Supplementary note: computed interface edits in a 63-residue minibinder against RsmD

The binder covers a face of its target made from helices, strand ends and loops. Ala17, Leu18, Ile20 and Glu21 lie on one target helix, with Leu39, Leu42, Glu45, Asn46 and Thr50 on another. Beside them sit an acidic pair, Asp80 and Glu110, and a strand region that includes Leu130, His131, His132 and Val137. Trp5 stands at one edge. The target is the 16S rRNA (guanine(966)-N(2))-methyltransferase RsmD from a Dehalococcoidia bacterium, an enzyme that methylates ribosomal RNA. All structures and binding changes described here are a computational model's predictions; none was measured.

Target sequence: MATDWSRVLDLYAGTGALGIEALSRGAEWADFVEKKPRLCALIKENLERTGFAAQGTVYCVSAAKALSILDGEYGILFMDPPYADSSLTTTAEKLASSRLVGKESTLVIEHSRRVPLKERYGDFHQIKNLHHGDSYVSVYQYAEGES

Starting design: MSKRERLREFIERVIEFLERDGESDDEVEKMVNRLIILFYAIAELSGDDEEPFFTYYLLKVRR

Computed backbone of the complex, before any changes:
């Protein structure tokens, strides 16, 4: 169960906390997707203040638009959408079948206890489920065919 | 300033931002809890035995 830390995608970046934490633990590159301009500016400021500005790019677009314009596979992809966002499952399906994932990719999806996620999205299978209070994190990795 | 000190400062700013944007103390606590579990997930995936930097702030949130 190896994890590829070469390129990280933070698809609902917010403050950039997740992508920056990944960089601090050795990730080589992080792309941050956030649609709200004020939050995009905040992520850029946070990258400057933490010393990671040369290791990441901020895309000020929606998650859906990011899936259409981003190129290249990521080793770790974070999805932490706001709980009011009803498109979580649809976006997970699109991400798991997109060109942004490969066989070495790990999907990390945060969700409410009340919004259960599938055991599988495309060829990506849930390998771990963590929780703290009502917050759940489901981790998915590629599994060729049936194992 | 060490990497851990820069990251501690960054996390404090994140918490302050969440406290200013939150509609209630309960909502801010939920947002902090979401970050906590995600940071634990990152640490576990890295294979690093170091506790997430947020462990210090977990103790502050609990009491």
């Amino acid at each position: 169960m190896a994890t590829d830390w070469s390129r990280v995608l933070d698809l609902y970046a917010g403050t950039g906390a997740l992508g920056i934490e990944a960089l601090s633990r050795g990730a080589e590159w992080a792309d941050f997707v956030e649609k709200k301009p004020r939050l995009c500016a905040l992520i850029k400021e946070n990258l400057e203040r933490t010393g990671f500005a040369a290791q990441g790019t901020v895309y000020c677009v929606s998650a859906a638009k990011a899936l259409s314009i981003l190129d290249g596979e990521y080793g770790i992809l974070f999805m932490d959408p706001p709980y009011a966002d009803s498109s979580l499952t649809t976006t997970a399906e699109k991400l798991a079948s997109s060109r942004l994932v490969g066989k070495e990719s790990t999907l990390v999806i945060e969700h409410s206890r009340r919004v259960p996620l599938k055991e599988r999205y495309g060829d990506f299978h849930q390998i771990k489920n963590l929780h703290h209070g009502d917050s759940y994190v489901s981790v998915y990795q590629y599994a060729e065919g049936e194992s | 300033m060490s990497k851990r000190e820069r990251l501690r400062e960054f996390i404090e700013r994140v918490i302050e931002f969440l406290e200013r944007d939150g509609e209630s103390d309960d909502e801010v606590e939920k947002m902090v809890n979401r970050l906590i579990i995600l940071f634990y997930a990152i640490a576990e995936l890295s294979g690093d035995d170091e506790e997430p930097f947020f462990t210090y702030y977990l103790l502050k949130v609990r009491r």

In the starting design, helix 1 of the binder lay along the two target helices, and helix 2 ran past the acidic pair, the strands and Trp5. This was the first working design. Each mutant was compared with the working design of the moment and replaced it only if it ranked higher.

1. The first mutant carried R34K, L38Q and E50M, and it ranked lower than the working design. On binder helix 2, Arg34 had formed salt bridges with target Asp80 and Glu110 and a hydrogen bond to the backbone of Pro81, while Leu38 lay against Leu18, Asp80, Glu110 and Val137. Glu50, in a loop, only grazed target Arg25. The model gave no dependable placement for the new side chains. Lysine keeps the charge of arginine but has fewer groups for hydrogen bonding, which may have contributed. The starting design was kept.

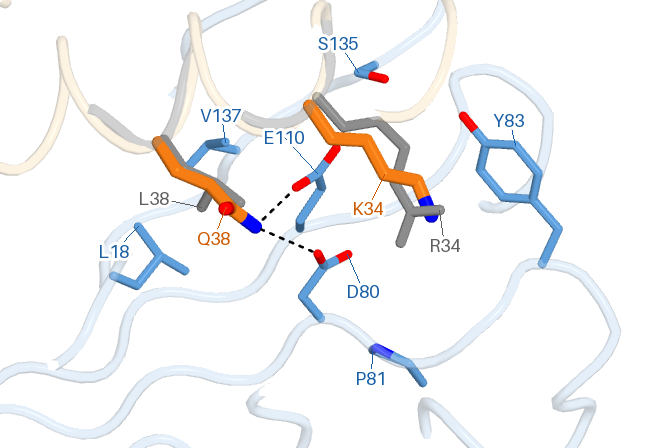
Close-up of R34K and L38Q, with the old side chains in gray, the new ones in orange and target residues, including Asp80, Glu110 and Val137, in blue. In every panel, a dashed line is a polar contact in that particular model; only those that persist from model to model count as bonds in the text.

2. The next mutant combined R6Q, R34L, L38F and R62H; computed binding went down. Binder Arg6, on helix 1, had hydrogen-bonded to the backbone of target Thr50, and Arg34 had held the acidic pair. Arg62 had made only marginal contact with His132. Again the new contacts could not be read reliably. A plausible factor is that leucine at 34 has no charge to offer Asp80 and Glu110, though four edits came together. The working design did not change.

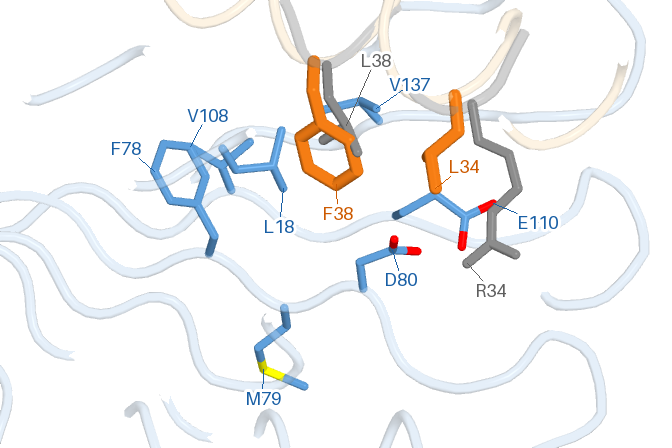
Close-up of L38F and R34L, with target residues including Leu18, Asp80, Glu110 and Val137.

3. K3R, I37V and S46A were made together, and this mutant was predicted to improve binding. Arg3 kept the hydrogen bond to the backbone of target Ser24. Val37 still lay against Leu130, His131 and Val137, exchanging His132 for Ser135. Ala46 stayed against Trp5, where losing the serine hydroxyl may suit an aromatic neighbor. A backbone hydrogen bond from binder Leu45 to Thr3 disappeared. The edits were not separated, and all three passed into the new working design.

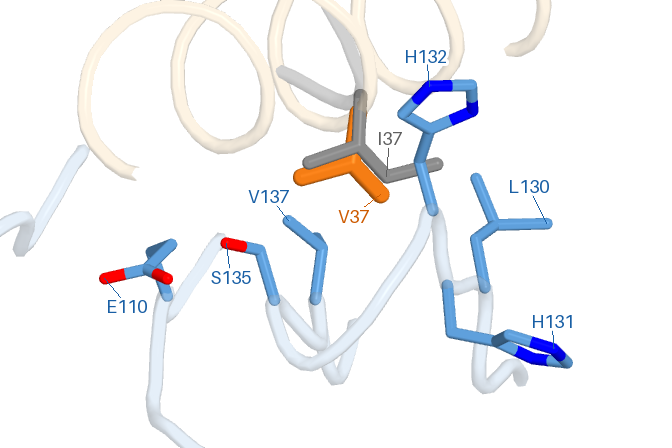
Close-up of I37V, with target residues including Leu130, His131, Ser135 and Val137.

4. The mutant with R34N and I42T was predicted to impair binding. Arg34 had paired with target Asp80 and Glu110 and hydrogen-bonded to the backbone of Asp80 and Pro81; Ile42, farther along helix 2, had nestled among Trp5, Leu18, Glu21 and Phe78. Neither replacement was placed dependably. Both edits plausibly cost something, since asparagine is uncharged and threonine is more polar than isoleucine. The working design stood.

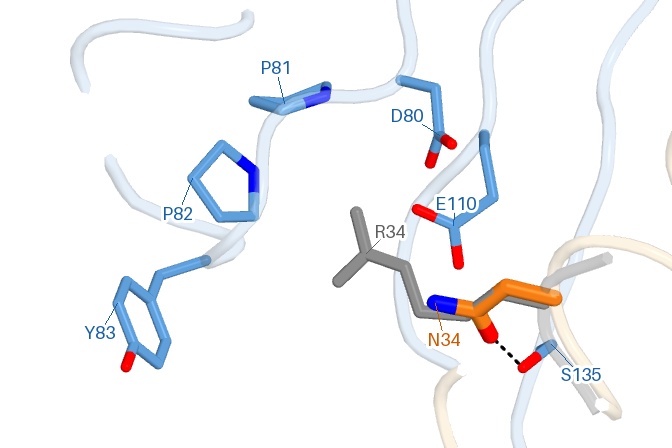
Close-up of R34N, with target residues including Asp80, Pro81, Tyr83 and Glu110.

5. L7M and L38G came next, and the pair ranked much higher than the working design. On helix 1, Leu7 had touched only target Ser24, whereas Met7 reached Ile20, Glu21, Ser24 and Thr50. Gly38 gave up the side-chain contacts of leucine, but its backbone hydrogen-bonded to Glu110. Arg6 regained its hydrogen bond to the backbone of Thr50, while Arg34 lost its salt bridge with Glu110 and kept the one with Asp80. Perhaps the absence of a side chain at 38 let the helix backbone come closer to the target. The shares of the two edits are unknown; both were carried forward.

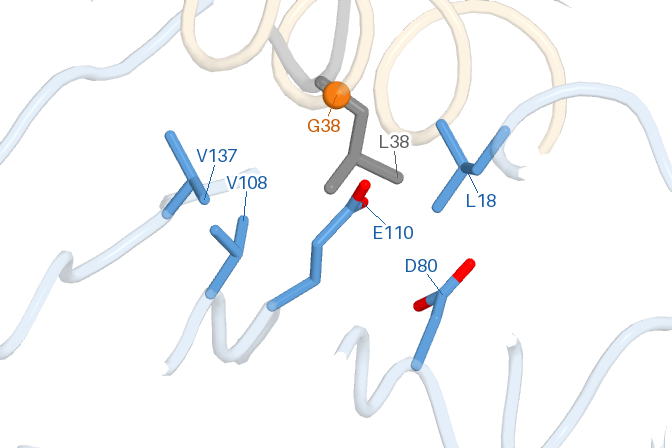
Close-up of L38G, with target residues including Leu18, Asp80, Glu110 and Val137.

6. With R34I, I36T, F39K and Y40Q, computed binding went down. Ile34 touched target Tyr83 and Glu110 but lost the salt bridge with Asp80 and the hydrogen bonds to Tyr83 and the Pro81 backbone. Lys39 formed a salt bridge with Glu21, yet gave up the contacts of Phe39 with Ala17 and Leu18. Thr36 stayed against His132, and Gln40 rested on Leu130. The loss of charge at 34 is a likely contributor, not an isolated cause. The working design was retained.

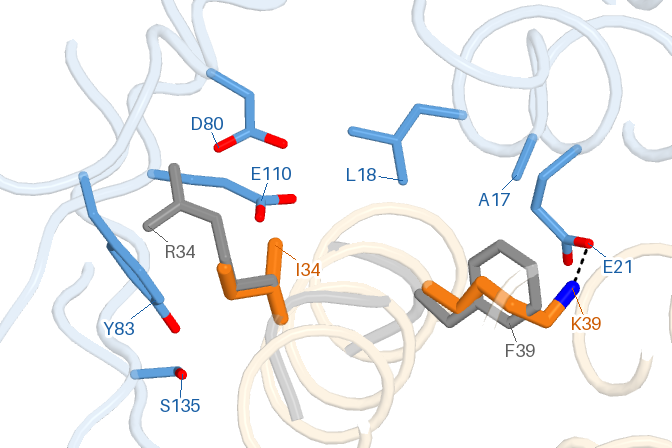
Close-up of R34I and F39K, with target residues including Ala17, Leu18, Glu21, Asp80 and Tyr83.

7. F10S, D21N, R34S and Y40F together ranked much lower. Phe10, on binder helix 1, had filled a site formed by target Ala17, Ile20, Asn46 and Thr50; Ser10 only skimmed the last two. Ser34 hydrogen-bonded to Asp80 and Glu110 but had no charge to pair with them. Asn21 lost a marginal contact with Arg38, and Phe40 stayed marginal. Serine is probably too small and polar for the site at 10, though the set does not isolate it. Nothing was carried forward.

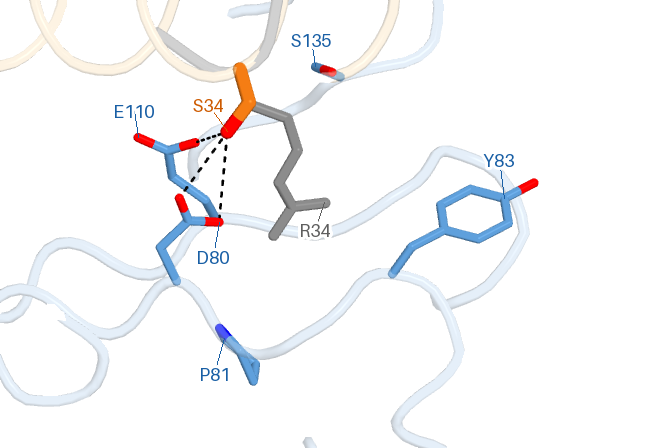
Close-up of R34S, with target residues including Asp80, Pro81, Glu110 and Ser135.

8. The mutant bearing R3L, F10L, K30R and F54N ranked higher. Leu3 met target Phe52 as well as Ser24. Leu10 kept Ile20, Asn46 and Thr50 but left Ala17. Arg30 remained marginal near Ser135, and residue 54 had no lasting target contact before or after. Binder Arg13 gained a salt bridge with Glu45. Leucine at 3 may suit Phe52 because both are nonpolar. All four edits entered the working design, with their separate effects unresolved.

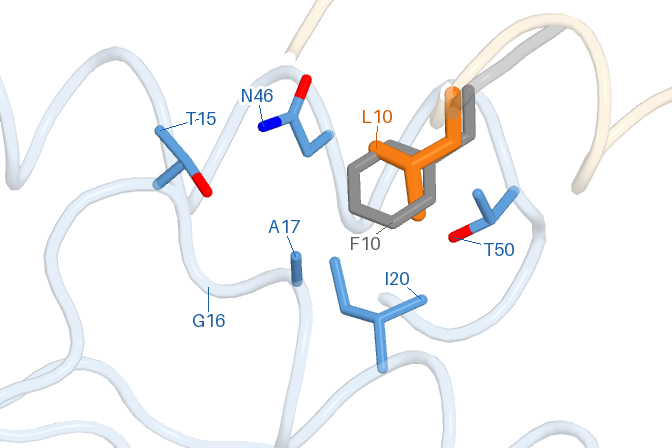
Close-up of F10L, with target residues including Ala17, Ile20, Asn46 and Thr50.

9. R6Y and F17D were predicted to impair binding severely. Tyr6 lost the hydrogen bond to the Thr50 backbone, and Asp17 lost the contacts of Phe17 with target Thr15, Leu39 and Leu42. The binder shifted on the surface, and Met7 let go of Ile20, Ser24 and Thr50. A charged aspartate is a poor match for two leucines, which may explain part of the drop. The working design was unchanged.

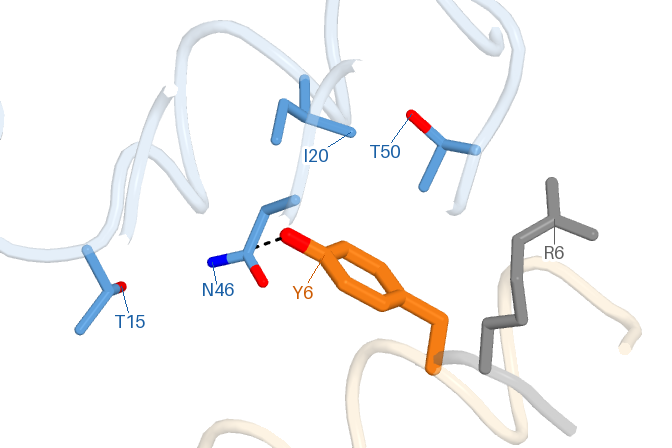
Close-up of R6Y, the old binder laid onto the new pose, with target residues Thr15, Ile20, Asn46 and Thr50.

10. V28A and N33D left computed binding about level. Residue 28, on helix 2, had no lasting contact with the target in either form. Asp33 rested on target His132 just as Asn33 had, consistent with their similar size. The working design was kept.

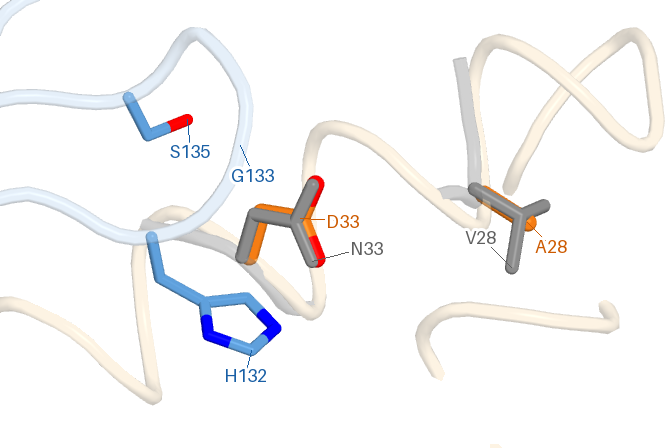
Close-up of N33D and V28A, with target residues His132, Gly133 and Ser135.

11. For L3I and L10R, computed binding went down sharply. Ile3 moved from target Ser24 and Phe52 to Arg25. Arg10 gained a salt bridge with Glu21 but lost Ile20, Asn46 and Thr50, and binder Arg6 lost its contacts with Thr50. The new charge probably did not repay the lost nonpolar contact at 10. Neither edit was adopted.

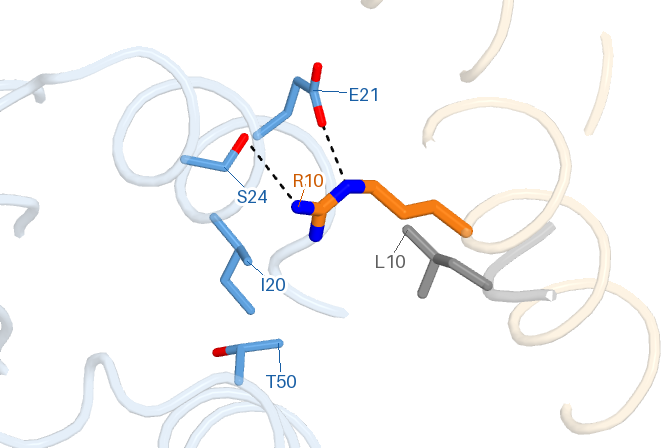
Close-up of L10R, the old binder laid onto the new pose, with target residues Ile20, Glu21, Ser24 and Thr50.

12. R6H, I36H and R62H gave a mutant that ranked much lower. His6 had no lasting target contact, so the hydrogen bond to the Thr50 backbone was gone. His36 still lay against target His132, and residue 62 was free of the target throughout. Histidine is shorter than arginine, which may explain the lost reach at 6. The working design stayed in place.

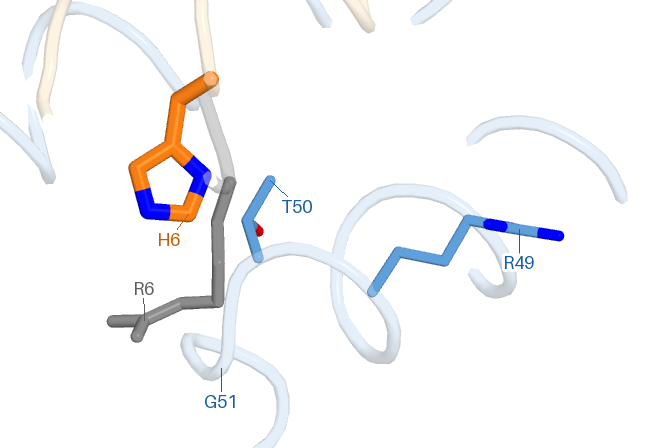
Close-up of R6H, with target residues Arg49, Thr50 and Gly51.

13. N33D with F39L was predicted to make little difference. Asp33 stayed on target His132. Leu39 kept Glu21 but lost Ala17 and Leu18, while Arg13 lost its salt bridge with Glu45. Arg30 gained contact with Tyr83, and Val37 with Leu130, which may have offset those losses. The working design was not replaced.

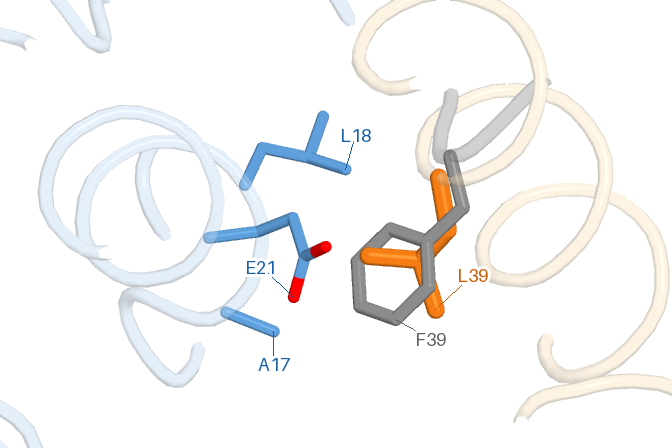
Close-up of F39L, with target residues Ala17, Leu18 and Glu21.

14. D25E and N33D produced no clear change in computed binding. Residue 25 kept its negative charge and had no lasting target contact in either form; Asp33 again rested on target His132. With the contacts so alike, a level result is unsurprising. The working design remained.

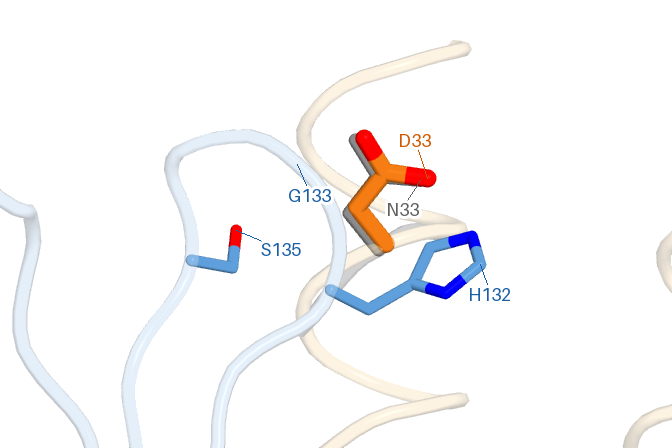
Close-up of N33D, with target residues His132, Gly133 and Ser135.

15. E27D, N33D and Y40K also ranked about even with the working design. Residue 27 made no lasting target contact, and Asp33 held its place on His132. Lys40 lost the hydrogen bond of Tyr40 to target His132 and only brushed Leu130 and His131. Val37 exchanged Glu110 and His132 for Leu130 and Tyr136, so gains and losses may have balanced. No edit was carried forward.

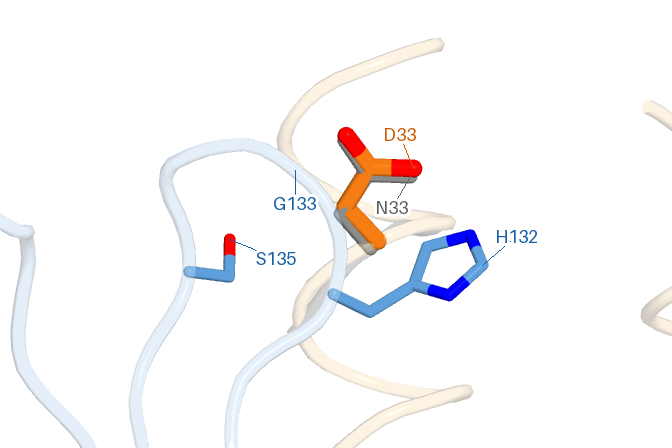
Close-up of N33D, with target residues His132, Gly133 and Ser135.

16. The mutant with R6K, R13Q, L35I and L59Q ranked much lower. Lys6 still touched target Thr50 but lost the hydrogen bond to its backbone. Gln13 stayed against Arg49 without the salt bridge to Glu45 or the hydrogen bond to Asn46. Ile35 rested on Ala17, and residue 59 had no lasting contact. Neutral glutamine cannot replace the charge pairing at 13, a probable part of the loss. The working design held.

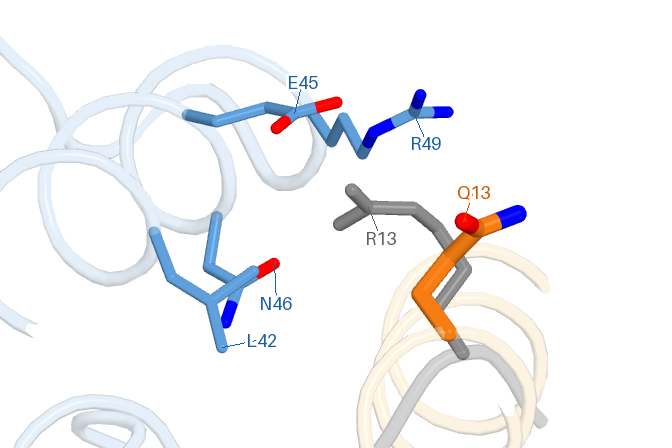
Close-up of R13Q, with target residues Leu42, Glu45, Asn46 and Arg49.

17. R13A, F17I, E44D and A46D were predicted to impair binding strongly. Ala13 lost the partners of Arg13, Glu45 and Asn46, and Ile17 kept Leu42 but not Thr15 or Leu39. Asp44 preserved the salt bridge with target Lys128, and Asp46 added one with Arg25. Met7 lost its contacts with Ile20, Ser24 and Thr50. Smaller side chains at 13 and 17 probably left helix 1 less well held. The working design was kept.

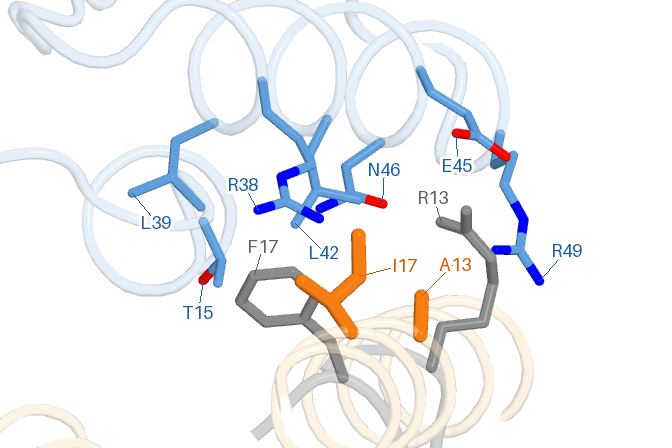
Close-up of F17I and R13A, with target residues including Leu39, Leu42, Glu45 and Arg49.

18. With L3F and R34K, computed binding fell by a wide margin. Phe3 kept target Ser24 but lost Phe52. Lys34 retained the salt bridge with Asp80 but not the hydrogen bond to the Pro81 backbone, and Met7 lost Ser24 and Thr50. Charge alone therefore seems not to replace what arginine offers at 34, although the change at 3 clouds that reading. Neither edit was accepted.

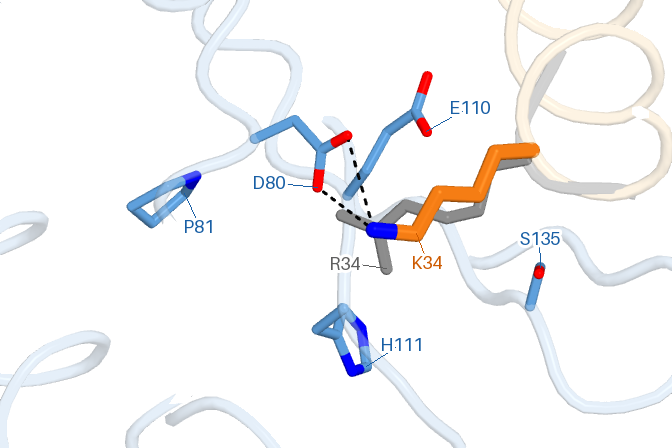
Close-up of R34K, with target residues including Asp80, Pro81, Glu110 and Ser135.

The best design overall was therefore the eighth mutant, which ranked far above the starting design in the computed comparison.

Final design: MSLRERMRELIERVIEFLERDGESDDEVERMVNRLIVGFYAIAELAGDDEEPFNTYYLLKVRR

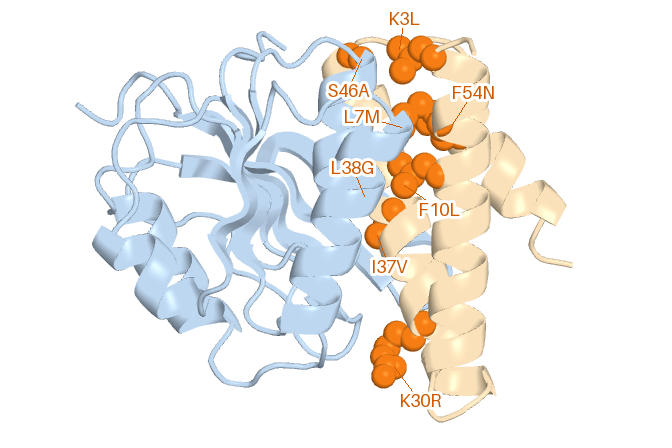
The whole final complex, target in pale blue and binder in pale orange, with side chains that differ from the starting design as orange spheres.

What this target appears to want is a binder with two differently equipped helices. On helix 1, the predictions favor nonpolar side chains at 7 and 10, facing target Ile20 and Thr50. Leucine and phenylalanine at 10 both occurred in favorable designs, whereas serine and arginine came with large losses. Phenylalanine at 17 suits Leu39 and Leu42; aspartate and isoleucine there both accompanied steep drops. Arginine is favored at 6, for the Thr50 backbone, and at 13, for Glu45 and Asn46. Every replacement tried at either position ranked lower, always alongside other edits.

On helix 2, arginine at 34 is the most consistent preference: lysine, leucine, asparagine, isoleucine and serine all appeared in poorer mutants, so neither charge nor hydrogen bonding alone seemed enough beside Asp80. Glycine at 38 is favored for its backbone contact with Glu110, though it was tested only with L7M. A nonpolar residue at 42 suits the site around Trp5 and Phe78, and small alanine at 46 fits against Trp5. Position 33 tolerates asparagine or aspartate, and 39 accepted leucine in place of phenylalanine without a clear loss. The predictions advise against putting charge into the nonpolar sites at 10 and 17, and against trading away the arginines at 6, 13 and 34. Because most edits were tested in groups, these remain preferences to test singly.